The target is a FYVE-type domain-containing protein from Oomycota, and the sequence used here may be just one domain of it. Its binding site combines several loops with a helical stretch near the end of the chain.

Target sequence: MAGDDRAEDAAFFDKPSVPTTIRWIPDAEVSLCKACGLLFDWVRRKHHCRYCGHVFCDLCTTFRSLIRDDKILTSPEKRYLSVNAYNPQRVCEPCYTLLLPDQSLLCNDLSHRLAS

Starting design, a minibinder of 94 residues: GEEEEEEEFMDFIFDWVPFIMQLIKQKIKESGSSISSEKIEKIKQILKQLMQLAPQIMEEFRKRLKNGKDLDDFIEDVNSKFFLFILKILKILQ

Structure prediction before any mutation:
């Protein structure tokens, strides 16, 4: 099956990458930041994007977004302090961009829920 | 351990700051104009009030983490109170 490589190459630069993995990637599987490619160590710590589950350094996950309850990824081994659509979650920049419409809807929903 | 849970809770309550800053930037981008200095000052005061609560919240968190009692209720109460401040900010941004 030959793909349409030329069309994919053209679209690659026009749009942010869509997250292809929706699971919390185990720390043991990752040694490099998904965005910048730098090696993790005891100073450069691992952080997950809570929407796609990939692992990044702190500088590549400075964005925060609201995420719908059913879409928030959490570590299977930790308490659920942040499993609520009304708490900002750490995300990578591509996921932040993808989530902007949902963020607007969640902010509006938050206003209506507390007004009632 | 307990030190990790304390750090995670601290991130939980302070993640609102970068989130609000990003909302302000989006508003400026969407409107093509700046937000008035009056609105920005009001938002700064609300964020300052939230940050001033942090020592009391962390002290109470540690106490309940140590005793193992009512921790989930406390976390929900803090979350609800923070949401009220965030609603004030969202209304200012409208």
């Amino acid at each position: 099956m030959a793909g349409d490589d030329r069309a994919e190459d053209a679209a690659f630069f026009d749009k942010p990458s869509v997250p292809t993995t929706i699971r919390w990637i185990p720390d043991a599987e990752v040694s490099l930041c998904k965005a910048c490619g730098l090696l993790f160590d005891w100073v450069r710590r691992k952080h997950h994007c809570r929407y796609c589950g990939h692992v990044f350094c702190d500088l590549c996950t400075t964005f925060r977004s609201l995420i719908r309850d059913d879409k928030i990824l959490t570590s299977p081994e930790k308490r659920y302090l942040s499993v609520n659509a009304y708490n900002p979650q750490r995300v990578c920049e591509p996921c932040y961009t993808l989530l902007l419409p949902d963020q607007s809807l969640l902010c509006n929903d938050l206003s209506h829920r507390l007004a009632s | 351990g307990e030190e990790e849970e304390e750090e995670e809770f601290m991130d939980f309550i302070f993640d609102w700051v970068p989130f609000i800053m990003q909302l302000i930037k989006q508003k400026i981008k969407e409107s093509g104009s700046s937000i008035s200095s009056e609105k920005i000052e009001k938002i700064k005061q609300i964020l300052k009030q939230l940050m001033q609560l942090a020592p009391q919240i962390m002290e109470e968190f540690r106490k309940r983490l140590k005793n193992g009692k009512d921790l989930d209720d406390f976390i929900e109460d803090v979350n609800s109170k923070f949401f009220l401040f965030i609603l004030k900010i969202l209304k200012i941004l409208q």

Every structure and outcome here is computed, with no assay behind it.

The binder begins with helices 1 and 3 facing the target. On helix 1, F19 lies against target R64, S65, L66, P88 and Q103, while D15 forms a salt bridge with target R64 and Q22 hydrogen-bonds to the backbone of target T62 and R64. On helix 3, F83, L87 and L90 gather around target L110. Each variant makes one swap in the incumbent, the best design so far, and the swap is carried forward only if the prediction improves.

In terms of predicted binding, D72S leaves the binder about on par with the incumbent. Neither aspartate nor serine keeps a steady contact with the target from this spot on helix 3, which may be why losing the charge matters little. Binder W16 picks up a contact with target N87, but the starting design stays.

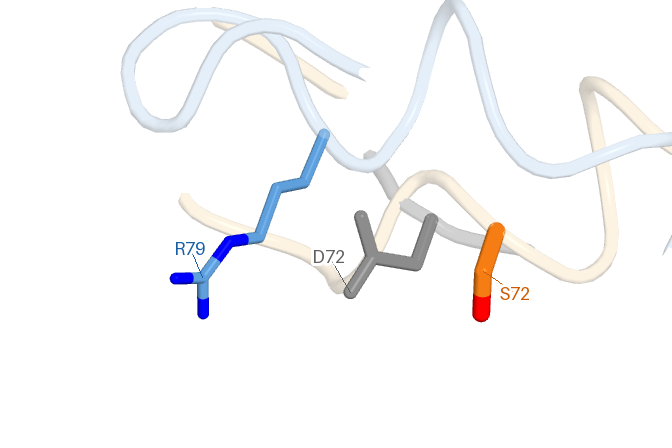
D72S with target R79, showing the old side chain in gray, the new one in orange and the target residue in blue. Throughout, dashed lines are the polar contacts of just the one model drawn; the description keeps to bonds found in a majority of the models.

In the modelled complex, the N79Q variant binds about as favorably as the incumbent. The asparagine on helix 3 only grazes target N87. Glutamine carries the same amide one carbon farther out and brushes target S82, N84 and N87, apparently without settling on any partner. N79 is retained.

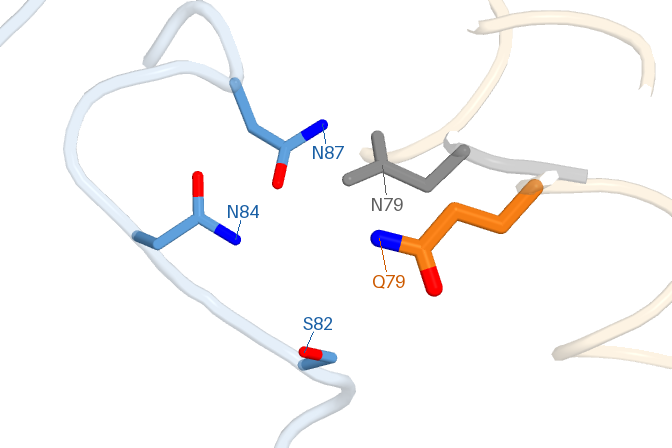
N79Q with target S82, N84 and N87.

If the binder is given P18K, it is predicted to bind the target better. Both residues rest against target R64 from helix 1, and lysine brings a positive charge close to that arginine, so the local contact does not explain the gain. Proline lacks the backbone NH that a helix uses for hydrogen bonding, and replacing it may let helix 1 sit better. Farther along that helix, E5 now meets target Y80, and E8 gains a salt bridge to target R79 and a hydrogen bond to the Y80 backbone, although F12 leaves target L81. This variant becomes the incumbent.

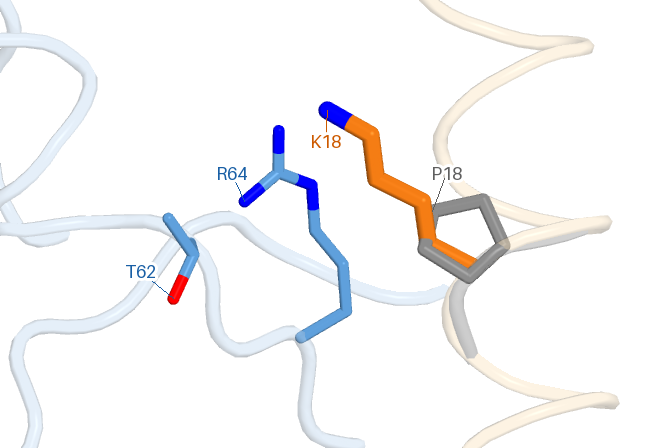
P18K with target T62 and R64.

The binder is altered by E76S, and its predicted grip stays much as it was. The glutamate on helix 3 only skims target N84, and serine has no lasting contact, so there seems little to lose. The salt bridge from binder E8 to target R79 also disappears at no evident cost. The swap is not kept.

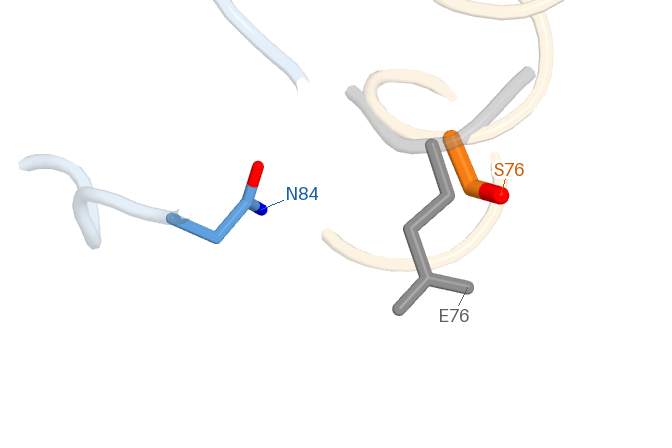
E76S with target N84.

With I86D, predicted binding is diminished. The isoleucine on helix 3 has no steady target contact, while aspartate just reaches target L110. A charge beside that leucine may be costly, or aspartate may unsettle the helix. Binder F12 regains target L81, but binder E8 loses its salt bridge to target R79 and its hydrogen bonds to the backbone of target Y80 and L81. I86 stays.

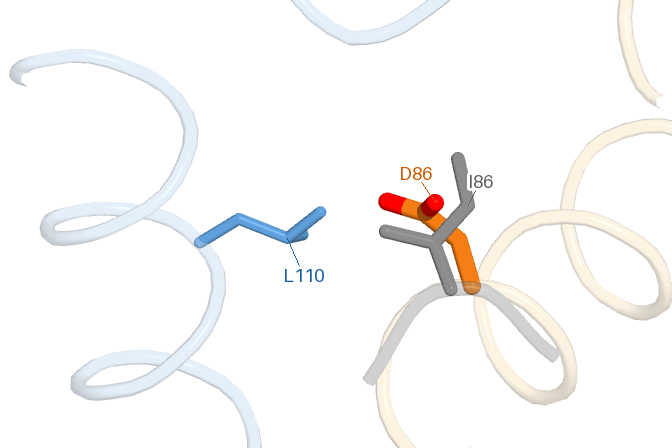
I86D with target L110, the old binder laid onto the new pose.

F12I is expected to make the binder roughly the incumbent's equal. On helix 1, phenylalanine leans on target N87, whereas isoleucine lies against target L81 and S82. Binder W16 and N79 take up contacts with N87, while binder E5 and E8 lose theirs with target Y80 and R79. The gains and losses may simply cancel, and F12 remains.

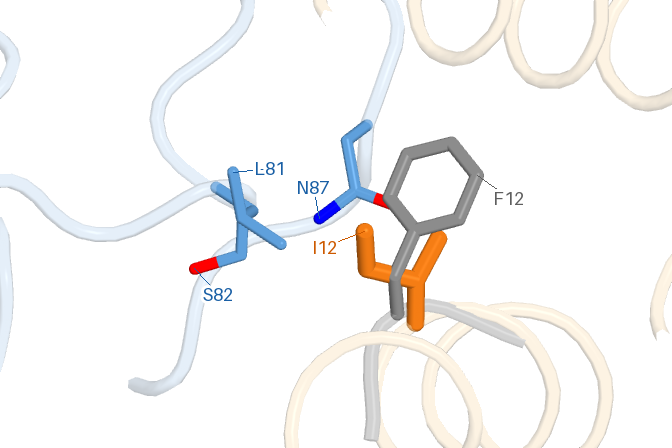
F12I with target L81, S82 and N87.

Modelled with the target, the F19V variant binds far less favorably than the incumbent. Phenylalanine spans target R64, S65, L66 and P88, but with valine the binder cannot be placed reliably, so there are no new contacts to read. Valine is hydrophobic too, which suggests that this patch also needs size and reach. The swap is dropped.

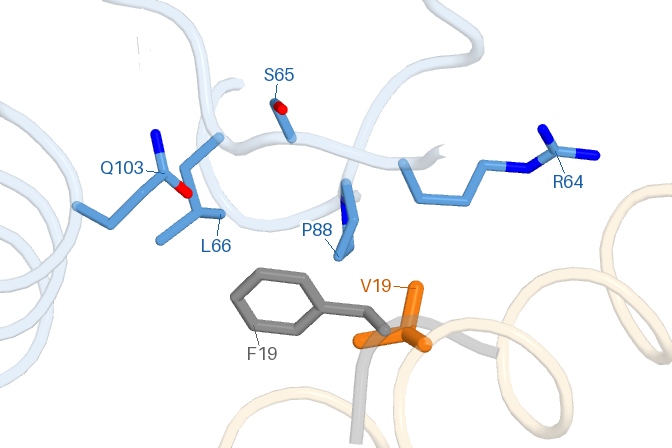
F19V with target R64, S65, L66, P88 and Q103.

Given F19M, the binder is expected to bind worse. Methionine reaches the same target residues as phenylalanine, but the pose shifts. Binder E76, F83 and I86 gain contacts with target L114, S111 and C107 respectively, while binder E5 and E8 let go of target Y80 and R79. A flexible chain presumably fills this patch less well than a flat, rigid ring, and F19 is kept.

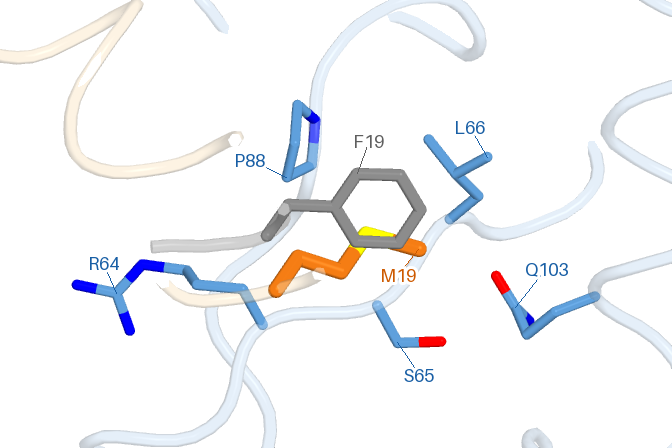
F19M with target R64, S65, L66, P88 and Q103.

The swap D15W greatly loosens the binder's predicted grip. Aspartate on helix 1 lies against target R64 and pairs with its charge, and the tryptophan variant yields no trustworthy pose. The lost salt bridge, the added bulk or both could be responsible, since this swap cannot separate them. D15 stays.

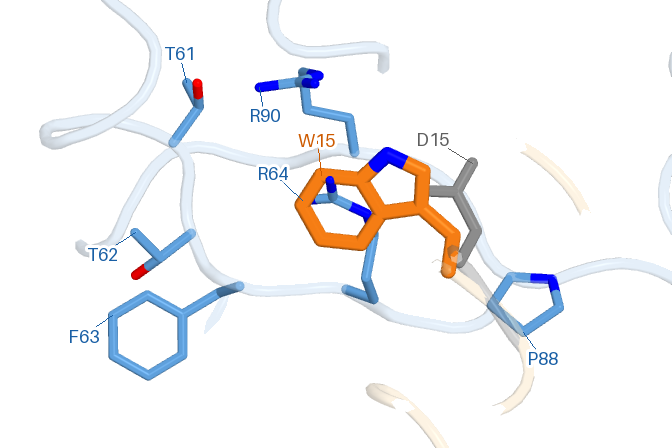
D15W laid onto the earlier design's pose, with target T61, T62, F63, R64, P88 and R90.

With Q26L, computed binding is enhanced. In the incumbent, this helix 1 glutamine rests on target L100, while leucine makes only light contact with target Y96, L100 and Q103. Binder E5 and E8 also lose their contacts with target Y80 and R79, so the contacts offer no clear reason for the gain. Possibly a nonpolar side chain is cheaper to shield from water beside a leucine and a tyrosine. Q26L joins P18K in the incumbent.

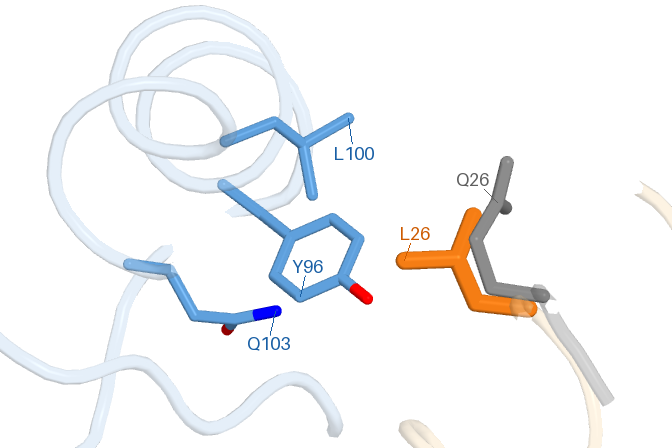
Q26L with target Y96, L100 and Q103.

For predicted binding, F12Y makes the binder inferior to the incumbent. Phenylalanine now sits against target S82, and tyrosine meets target L81 instead. Binder E8 and I75 gain contacts with target Y80 and L81 respectively, while binder F83 loses target C107. Since isoleucine is tolerated here in an earlier background, the added polar hydroxyl is a plausible cause. The swap is set aside.

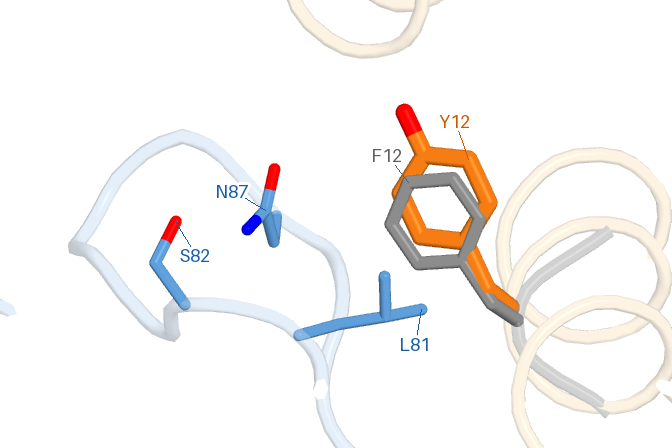
F12Y with target L81, S82 and N87.

In the computed complex, the L87I variant binds about as well as the incumbent. Both isomers press on target S111 and L114 from helix 3, so the position of the branch seems unimportant here. Binder E8 adds a contact with target L81, but the incumbent is unchanged.

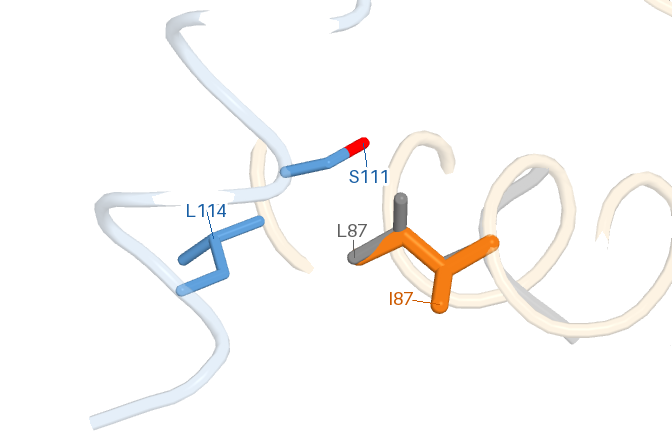
L87I with target S111 and L114.

If the binder receives N79R, it is predicted to bind worse. Asparagine by now hydrogen-bonds to target S82, and arginine bonds to target N87 instead. Binder F12 and I75 gain target L81 and binder W16 gains target Y86, while binder F9 and F83 lose target L81 and C107 respectively. Given the earlier tolerance of glutamine, arginine's charge or greater length may suit this loop poorly. N79 stays.

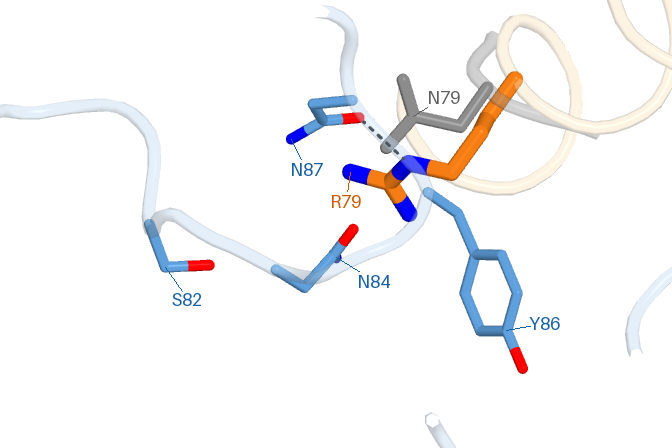
N79R with target S82, N84, Y86 and N87.

Altering the binder by L84F keeps its modelled grip about the same. Leucine and phenylalanine alike only brush target L114 from helix 3, so the larger side chain apparently finds no more surface to use. The incumbent keeps L84.

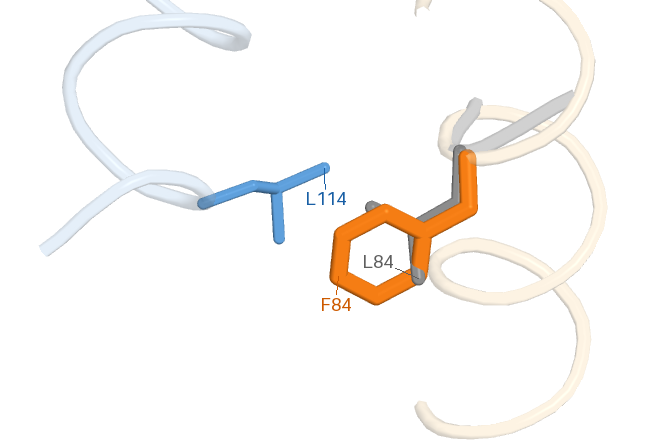
L84F with target L114.

With F19N, predicted binding is sharply diminished. The incumbent's ring covers target R64, S65, L66, P88 and Q103, whereas the variant has no dependable placement. Asparagine is both smaller and polar, probably a poor match for the leucine and proline in this patch. The swap is discarded.

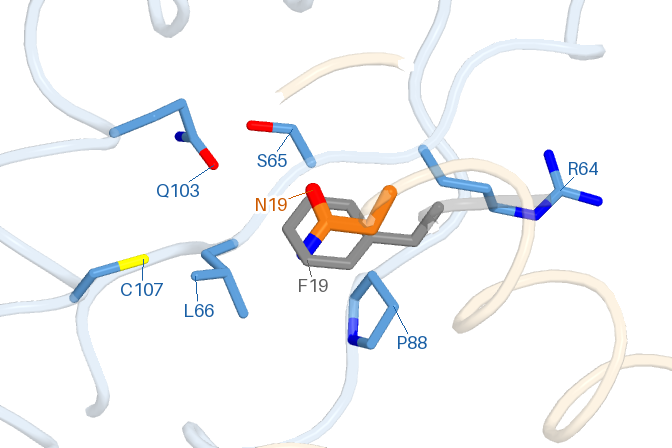
F19N with target R64, S65, L66, P88, Q103 and C107.

F19P is predicted to make the binder far inferior to the incumbent. The ring that covers the patch around target L66 and P88 is gone, and no convincing complex emerges. Proline may also distort helix 1, though its short reach could be reason enough. F19 remains.

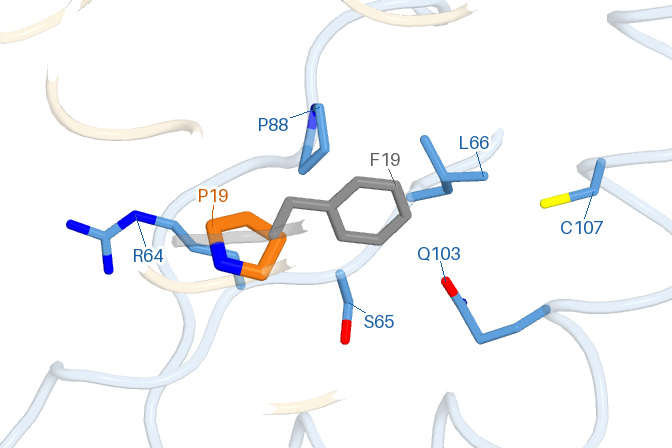
F19P with target R64, S65, L66, P88, Q103 and C107.

In the modelled complex, the F83I variant binds more favorably than the incumbent. Phenylalanine on helix 3 touches target C107, L110, S111 and L114, and isoleucine keeps only the leucines. Meanwhile binder L23 takes over target C107, and binder E8 and F12 settle against target L81. The smaller side chain may let the rest of the binder seat better. F83I is carried forward.

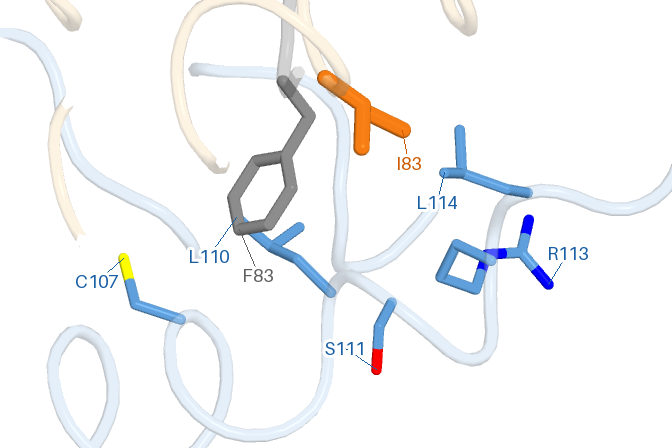
F83I with target C107, L110, S111, R113 and L114.

Given E5I, the binder is expected to bind much as before. This glutamate early in helix 1 has no stable target partner in the incumbent, and isoleucine only grazes target L81, suggesting a position at the rim of the interface. Binder K18 gains packing and a backbone hydrogen bond with target T62, while binder F12 loses target L81. The swap is not adopted.

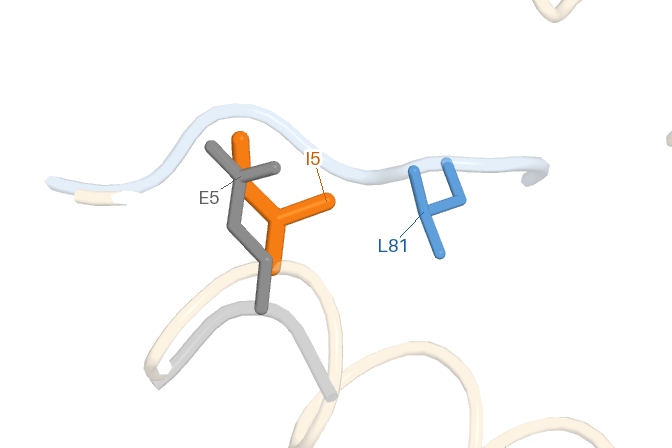
E5I with target L81.

The binder is altered by F19S, and its predicted grip is greatly loosened. Serine is small and polar, and presumably cannot replace the ring's broad contact with target R64, S65, L66, P88 and Q103. No reliable pose is found, and the incumbent stands.

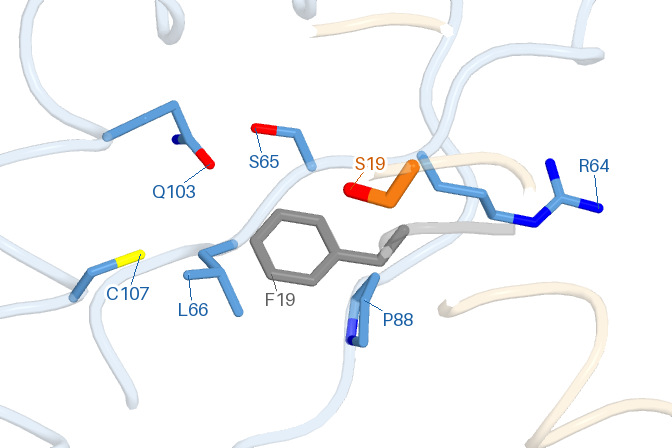
F19S with target R64, S65, L66, P88, Q103 and C107.

The best design overall carries P18K, Q26L and F83I. It is predicted to bind far better than the starting design, and its interface is modelled with confidence.

Final sequence: GEEEEEEEFMDFIFDWVKFIMQLIKLKIKESGSSISSEKIEKIKQILKQLMQLAPQIMEEFRKRLKNGKDLDDFIEDVNSKFILFILKILKILQ

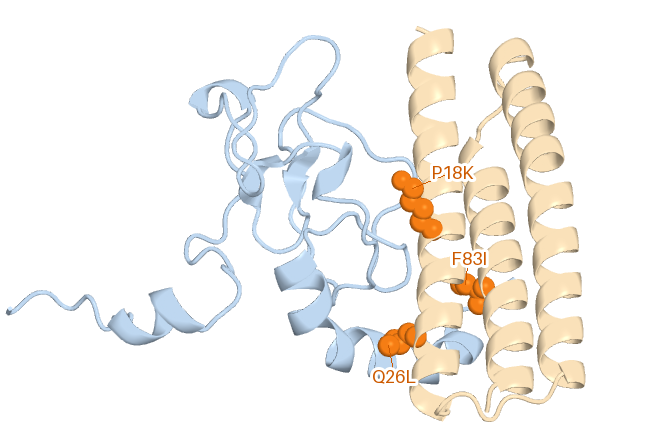
The whole final complex, with the target in pale blue, the binder in pale orange and the side chains changed by P18K, Q26L and F83I as orange spheres.

The predictions favor a binder whose helix 1 sets a large aromatic side chain, F19, against the target patch around L66 and P88, with an acidic D15 paired to target R64. Binder W16 and Q22 add packing and hydrogen bonds nearby, though neither is tested by a swap. Lysine is preferred to proline at binder position 18, and leucine to glutamine at position 26, beside target L100. Position 12 accepts nonpolar phenylalanine or isoleucine near target L81 and S82.

On helix 3, the predictions favor a neutral amide at position 79 for target S82 and N87, and hydrophobic side chains at 83, 84, 86 and 87 along target L110 and L114, with isoleucine better than phenylalanine at 83. They argue against tyrosine at binder position 12, arginine at 79, aspartate at 86 and methionine at 19, and most strongly against tryptophan at 15 or a small or polar residue in place of F19.